# Reading a nanobody interface with a viral structural protein

The target is a virion structural protein from an unclassified virus, possibly a single domain of it. Its site combines polar and charged strand residues with loops rich in small side chains.

Target sequence: MPLVKKRLSIAAGATSDQVLAGTTYEYVDPGTRIVVAAAVDTVGSATADTTMDFNVNNAEFSKNASVSALVTGEPFGWNGNYAMNDMVTTGQVRNRPVITFTNGTAATRTVDVAVFIGG

Starting nanobody: QVQLQESGGGLVQAGSSLRLACAATGSIGDITIMGWYRQAPGKQRGMVAIINHKDRPYYADSVKGRFTISRDNAKNTVYLQMNSLKPEDTATYYCHAFVKEYDGYGSRSYEYWGQGTQVTVSS

Predicted complex (target, then binder):
């Protein structure tokens, strides 16, 4: 299955571990499509101050990107309204995608993450 | 490694003001969150104010309108202006930070605490 799904519980002020840690996708071949989707548990300051960083090797594809709130009744998935990045890896060596979330709010936040990895 | 050094505590009368400072030194990464927690005897340590990685402040309800947090990025220092102090504000105040440290191919978040500074508000 080319899909990694996680539900993260992130303490106030903390940054999550790398989403792909412990999966077979810690390294991917050149030409691999990566789509990152995420949603945070509530609206307001949570959507303003819960953010994502996405790097591939040393290239920054997102930095401090705000995460949209999960809308009640709306399905969460990588191919809908919650996609934040959609890219294809390049080069001649294996790539290391790193995805982390920072909770800049005063409360613990839940972030739903879906990462599609295809090729 | 990051070291956090608090200053500015003391004994004051109710209704007075104090300004706490916390300087961060030795940073190897991005200080993403800085702020203040406090602990009174017999109570749990609780958040007072933080300023986050987007320079946005958050406050405990008990201090809103009386306390103001700010950051001087040139000095890696966070300040807590405490106005209209009450005896209930008596506590040890701890500087707190999360630091994102880059390890070549990713990052990790590390939690740091200062040693604490005493604020005592007499009635």
């Amino acid at each position: 299955m080319p899909l990694v799904k996680k539900r993260l519980s992130i303490a106030a002020g903390a940054t999550s571990d790398q989403v792909l840690a412990g999966t077979t996708y810690e390294y991917v071949d050149p030409g691999t499509r990566i789509v990152v989707a995420a949603a945070v548990d509530t609206v307001g300051s949570a959507t303003a101050d819960t953010t994502m960083d996405f790097n591939v090797n040393n290239a920054e594809f997102s930095k401090n990107a705000s995460v949209s709130a999960l809308v009640t009744g709306e399905p969460f998935g990588w191919n809908g309204n919650y996609a934040m990045n959609d890219m294809v890896t390049t080069g001649q060596v294996r790539n290391r995608p790193v995805i982390t979330f920072t909770n800049g709010t005063a409360a613990t936040r839940t972030v739903d993450v879906a990462v599609f990895i295809g090729g | 490694q990051v070291q956090l050094q608090e200053s500015g505590g003391g004994l004051v009368q109710a209704g007075s003001s104090l300004r706490l400072a916390c300087a961060a030194t030795g940073s190897i990464g991005d200080i993403t969150i800085m702020g203040w927690y406090r602990q009174a005897p017999g109570k749990q340590r609780g958040m007072v104010a933080i300023i986050n990685h987007k320079d946005r402040p958050y406050y405990a309800d008990s201090v809103k309108g009386r306390f103001t947090i700010s950051r001087d990025n040139a000095k890696n220092t966070v300040y807590l202006q405490m106005n209209s102090l009450k005896p209930e504000d008596t506590a040890t105040y701890y500087c707190h930070a999360f630091v994102k440290e880059y390890d070549g191919y990713g990052s990790r978040s590390y939690e740091y605490w200062g040693q604490g500074t005493q604020v005592t508000v007499s009635s």

Every structure and outcome here is a prediction, with no affinity measurement behind it. Numbering is sequential along each chain. Each round changes the best binder so far, called the incumbent, and changes carry forward only where stated.

## Round 1: Tyr58→Arg

Q: Binder Tyr58 in CDR2 hydrogen-bonds to target Asp49 and lies against Ser45, Thr105 and Ala106. How does arginine compare?

A: It scores far below the incumbent, with no reliably modelled complex. A positive charge near target Asp49 apparently cannot replace the ring and its hydroxyl.

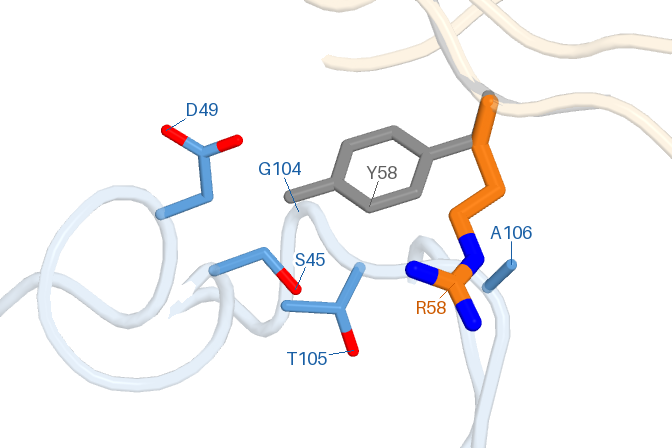
Tyr58→Arg is overlaid on the earlier pose, with the old side chain gray, the new orange, and target residues including Asp49, Thr105 and Ala106 blue. These views use one predicted model apiece and draw its polar contacts as dashes; the description keeps to bonds found in a majority of the models.

## Round 2: Tyr105→Ile + Ser107→Lys

Q: In CDR3, binder Tyr105 hydrogen-bonds through its backbone to target Arg96, while Ser107 grazes target Thr100. What do isoleucine and lysine bring?

A: The pair underperforms in silico. The backbone bond survives, but Lys107 makes only glancing contacts. Either change could be responsible.

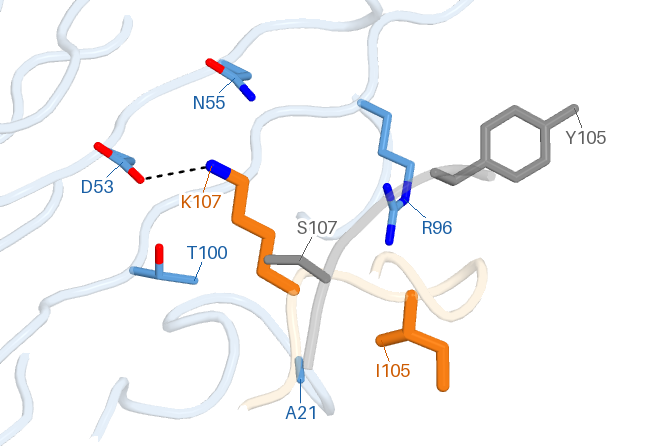
Tyr105→Ile + Ser107→Lys is overlaid on the new pose near target Asn55, Arg96 and Thr100.

## Round 3: Lys100→Asn + Gly104→Ile

Q: Binder Lys100 in CDR3 forms a salt bridge with target Asp53, and binder Gly104 has no steady partner. What follows from replacing both?

A: The calculation disfavors the variant. Asn100 only brushes target Thr15, and Ile104 target Arg96. Losing the bridge is a plausible cost, although binder Asp30 gains one with target Lys63.

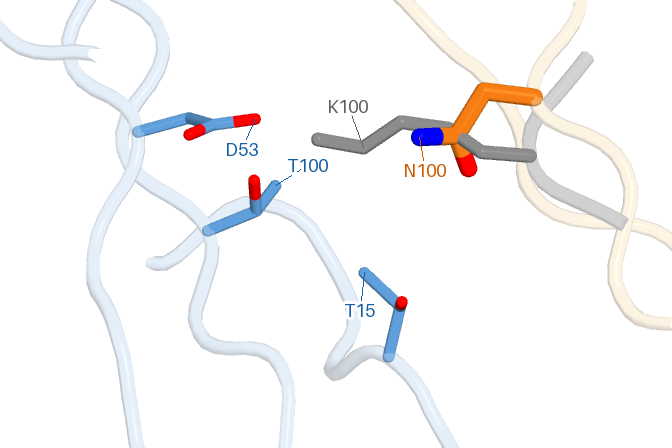
Lys100→Asn appears with target Thr15, Asp53 and Thr100.

## Round 4: Ser109→Asp

Q: Binder Ser109 in CDR3 rests against target Thr15. How does aspartate fare?

A: It scores below the incumbent, and its placement is uncertain. A carboxylate may be costly to bury against this uncharged loop.

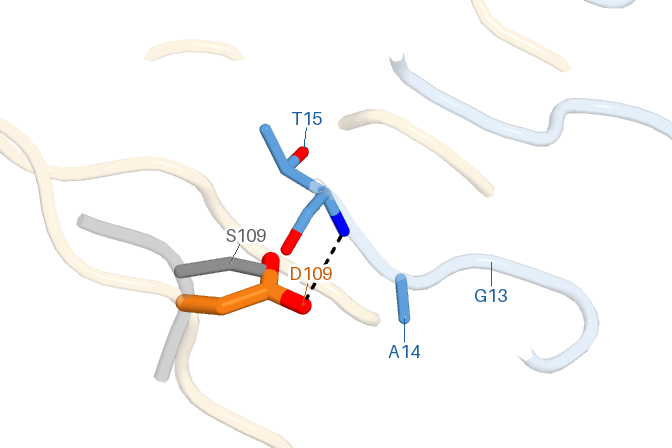
Ser109→Asp appears beside target Gly13, Ala14 and Thr15.

## Round 5: Thr32→Ile

Q: Binder Thr32 in CDR1 just reaches target Gly13. What does isoleucine do?

A: It outperforms the incumbent in silico and is kept. The binder shifts, and Ile32 settles against target Thr102 as binder His53 leaves it. Binder Ile33 also meets target Gly104. The extra nonpolar surface probably suits the target threonine's methyl group.

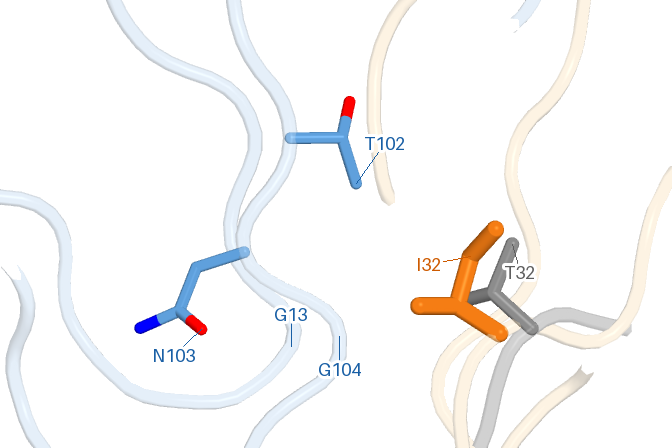
Thr32→Ile is overlaid on the new pose near target Gly13 and Thr102.

## Round 6: Ser107→Tyr

Q: Binder Ser107 now hydrogen-bonds to target Asp53 and Thr100. What happens with tyrosine?

A: The design is expected to be a stronger binder and becomes the incumbent. Tyr107 leans on target Asp53 and hydrogen-bonds to Glu60, while binder Asp30 pairs with target Lys63. The ring likely supplies packing while carrying a hydroxyl to a more distant partner.

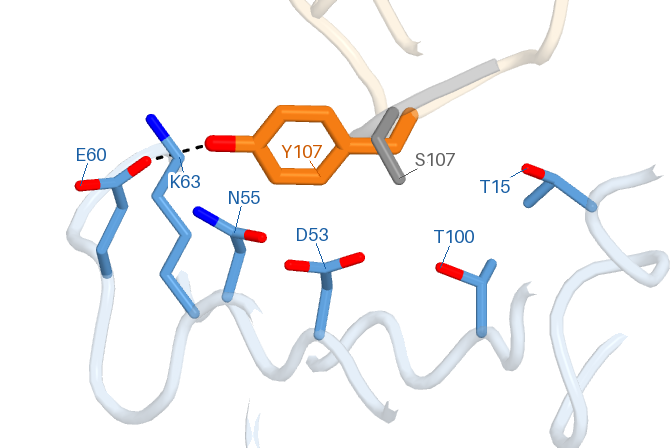
Ser107→Tyr appears with target Asp53, Glu60 and Thr100.

## Round 7: Gly104→Lys

Q: Binder Gly104 lightly touches target Asn58. What is the effect of lysine?

A: The calculation strongly disfavors it. Lys104 makes a backbone hydrogen bond to target Arg96, but binder Tyr102 loses its hold on target Asn58. The loop may need glycine's flexibility, which would also fit round 3.

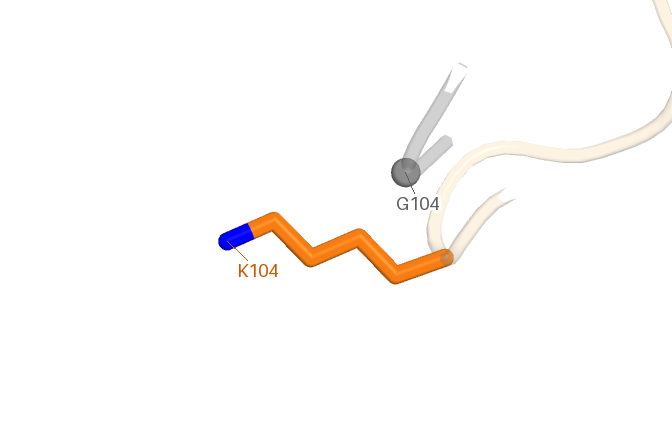
Gly104→Lys is shown with the old binder overlaid on the new pose.

## Round 8: Phe98→Leu

Q: Binder Phe98 in CDR3 sits against target Gly13. How does leucine perform?

A: It scores far below the incumbent. Leu98 meets target Thr15 instead, and the binder moves, separating Ile32 from target Thr102 and Ile50 from target Ala106. That rearrangement probably outweighs the new contacts elsewhere.

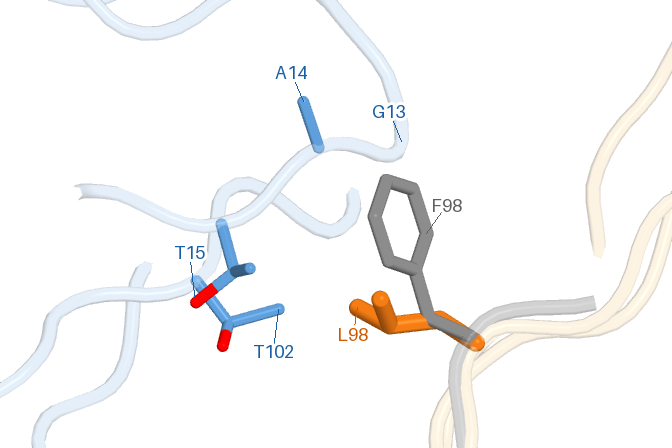
Phe98→Leu is overlaid on the new pose near target Gly13, Thr15 and Thr102.

## Round 9: Asp30→Ser

Q: Binder Asp30 in CDR1 has a salt bridge to target Lys63. What comes of serine?

A: A weaker binder is expected. Ser30 finds no lasting partner, suggesting that the charge pair contributes at this stage.

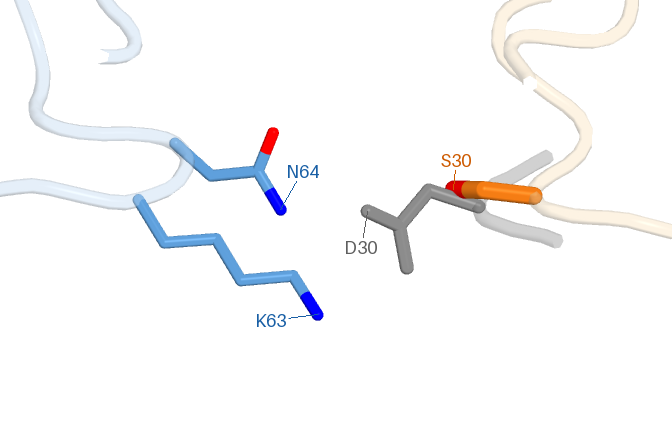
Asp30→Ser appears near target Lys63 and Asn64.

## Round 10: Lys100→Gly

Q: Binder Lys100 now bridges to target Asp53, hydrogen-bonds to Asn64 and lies along Thr102. What does glycine give?

A: It underperforms by a wide margin in silico, with no dependable pose. Glycine can supply neither charge nor side-chain packing, and may also loosen the loop.

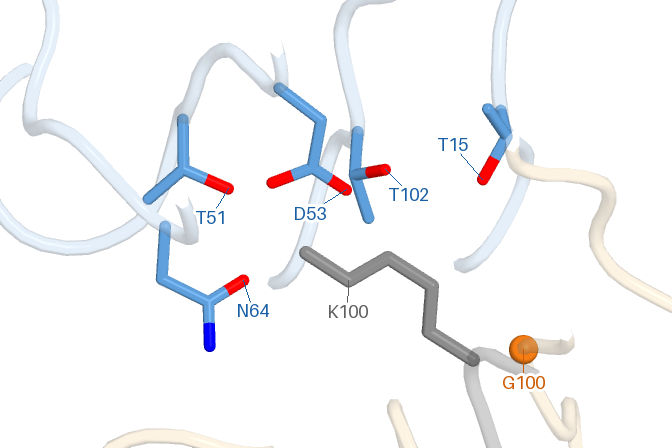
Lys100→Gly appears with target Asp53, Asn64 and Thr102.

## Round 11: Phe98→Ser + Tyr102→Arg

Q: In CDR3, binder Phe98 contacts target Gly13, while Tyr102 touches and hydrogen-bonds to target Asn58. How do serine and arginine fare together?

A: The calculation favors the pair, and both carry forward. Ser98 stays against target Gly13 and hydrogen-bonds to its backbone, which leucine's side chain cannot do. Arg102 forms a salt bridge with target Glu60. Either contact could explain the gain, as neither change is tested alone.

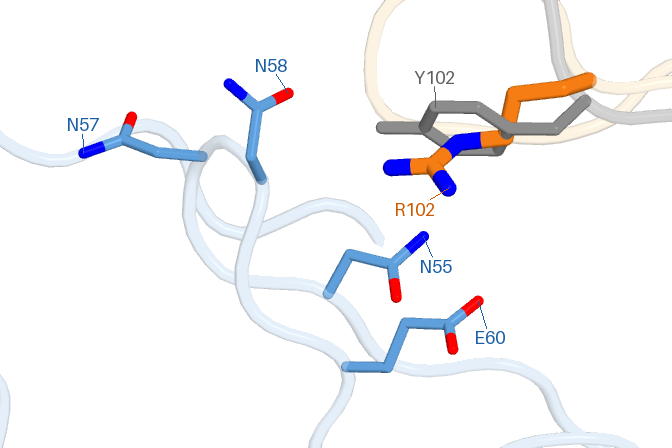
Tyr102→Arg appears with target Asn58 and Glu60.

## Round 12: Ile50→Thr + Tyr105→Thr

Q: Binder Ile50 in CDR2 contacts target Ala106. Binder Tyr105 covers target Asn57, Asn58, Arg96 and Val98, with a backbone bond to Asn55. What if both become threonine?

A: The variant scores below the incumbent. Thr50 scarcely reaches target Ala106. Binder Thr105 retains target Asn55 and Asn57 and hydrogen-bonds to Arg96, but covers less surface. Reduced packing at either position is a likely cause.

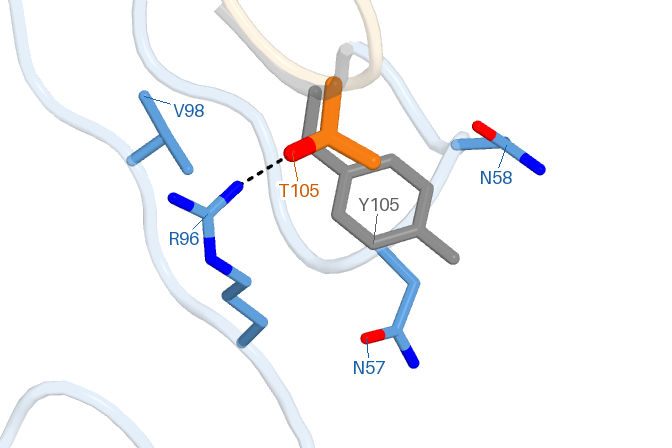
Tyr105→Thr appears with target Asn57, Asn58, Arg96 and Val98.

## Round 13: Tyr58→Asn + Tyr105→Glu

Q: Binder Tyr58 engages target Asp49, Thr105 and Ala106, and binder Tyr105 spans the patch around target Arg96. How do asparagine and glutamate compare?

A: A much weaker binder is expected, and no trustworthy complex emerges. Losing both rings probably removes important packing, though their shares cannot be separated.

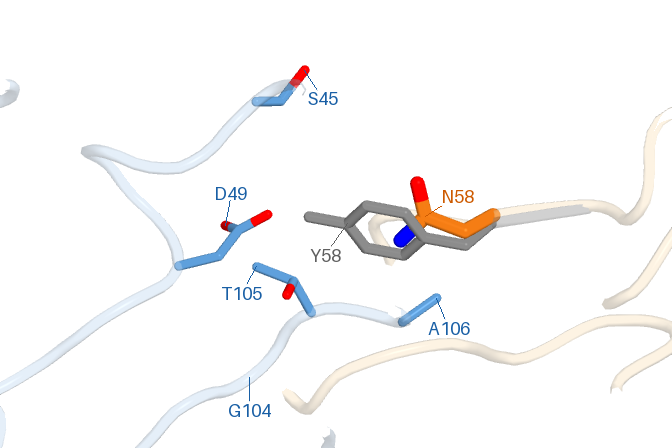
Tyr58→Asn is overlaid on the earlier pose near target Asp49, Thr105 and Ala106.

## Round 14: Asn52→Ile

Q: Binder Asn52 in CDR2 hydrogen-bonds to target Asp49 and the backbone of target Gly104. What does isoleucine do here?

A: It is heavily disfavored by the calculation, which cannot place the binder with confidence. Isoleucine's side chain makes neither bond, likely leaving those polar groups unsatisfied.

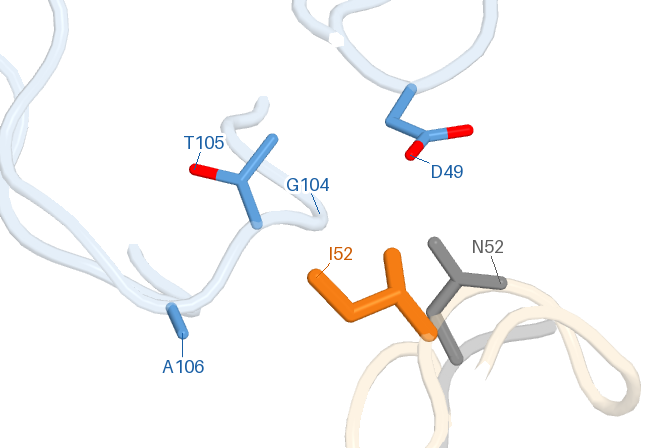
Asn52→Ile is overlaid on the earlier pose near target Asp49 and Gly104.

## Round 15: Lys54→Asn

Q: Binder Lys54 in CDR2 hydrogen-bonds to target Ser66 and the backbone of Ala48. What results from asparagine?

A: It scores about level with the incumbent, which stays. Asn54 bonds to target Asp49 instead, apparently an even trade.

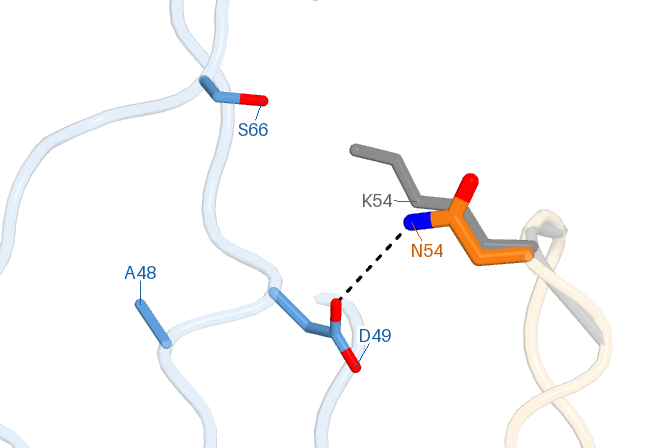
Lys54→Asn appears with target Ala48, Asp49 and Ser66.

## The resulting design

The best design carries Thr32→Ile + Phe98→Ser + Tyr102→Arg + Ser107→Tyr. It scores far above the start, with a confidently predicted interface.

Final nanobody: QVQLQESGGGLVQAGSSLRLACAATGSIGDIIIMGWYRQAPGKQRGMVAIINHKDRPYYADSVKGRFTISRDNAKNTVYLQMNSLKPEDTATYYCHASVKERDGYGYRSYEYWGQGTQVTVSS

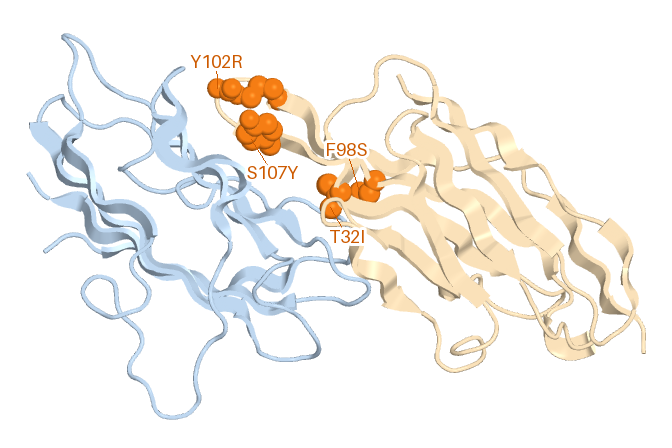
The whole complex shows the target in pale blue, the binder in pale orange and the changed side chains as orange spheres.

## What this target wants

In CDR2, the predictions favor binder Asn52 and Tyr58, which hydrogen-bond to target Asp49 and engage the target loop from Gly104 to Ala106. Binder position 54 accepts either lysine or asparagine. In CDR1, nonpolar Ile32 is favored against target Thr102.

In CDR3, they favor positive charges facing the target's acids, with Lys100 at target Asp53 and Arg102 at target Glu60. The evidence for Arg102 is shared with small, polar Ser98. Binder Tyr105 and Tyr107 supply broad packing.

The predictions argue against stripping the binder's interactions at Asn52, Tyr58 or Lys100, trading Asp30 for serine, adding bulk at Gly104, or placing leucine at 98 or aspartate at 109.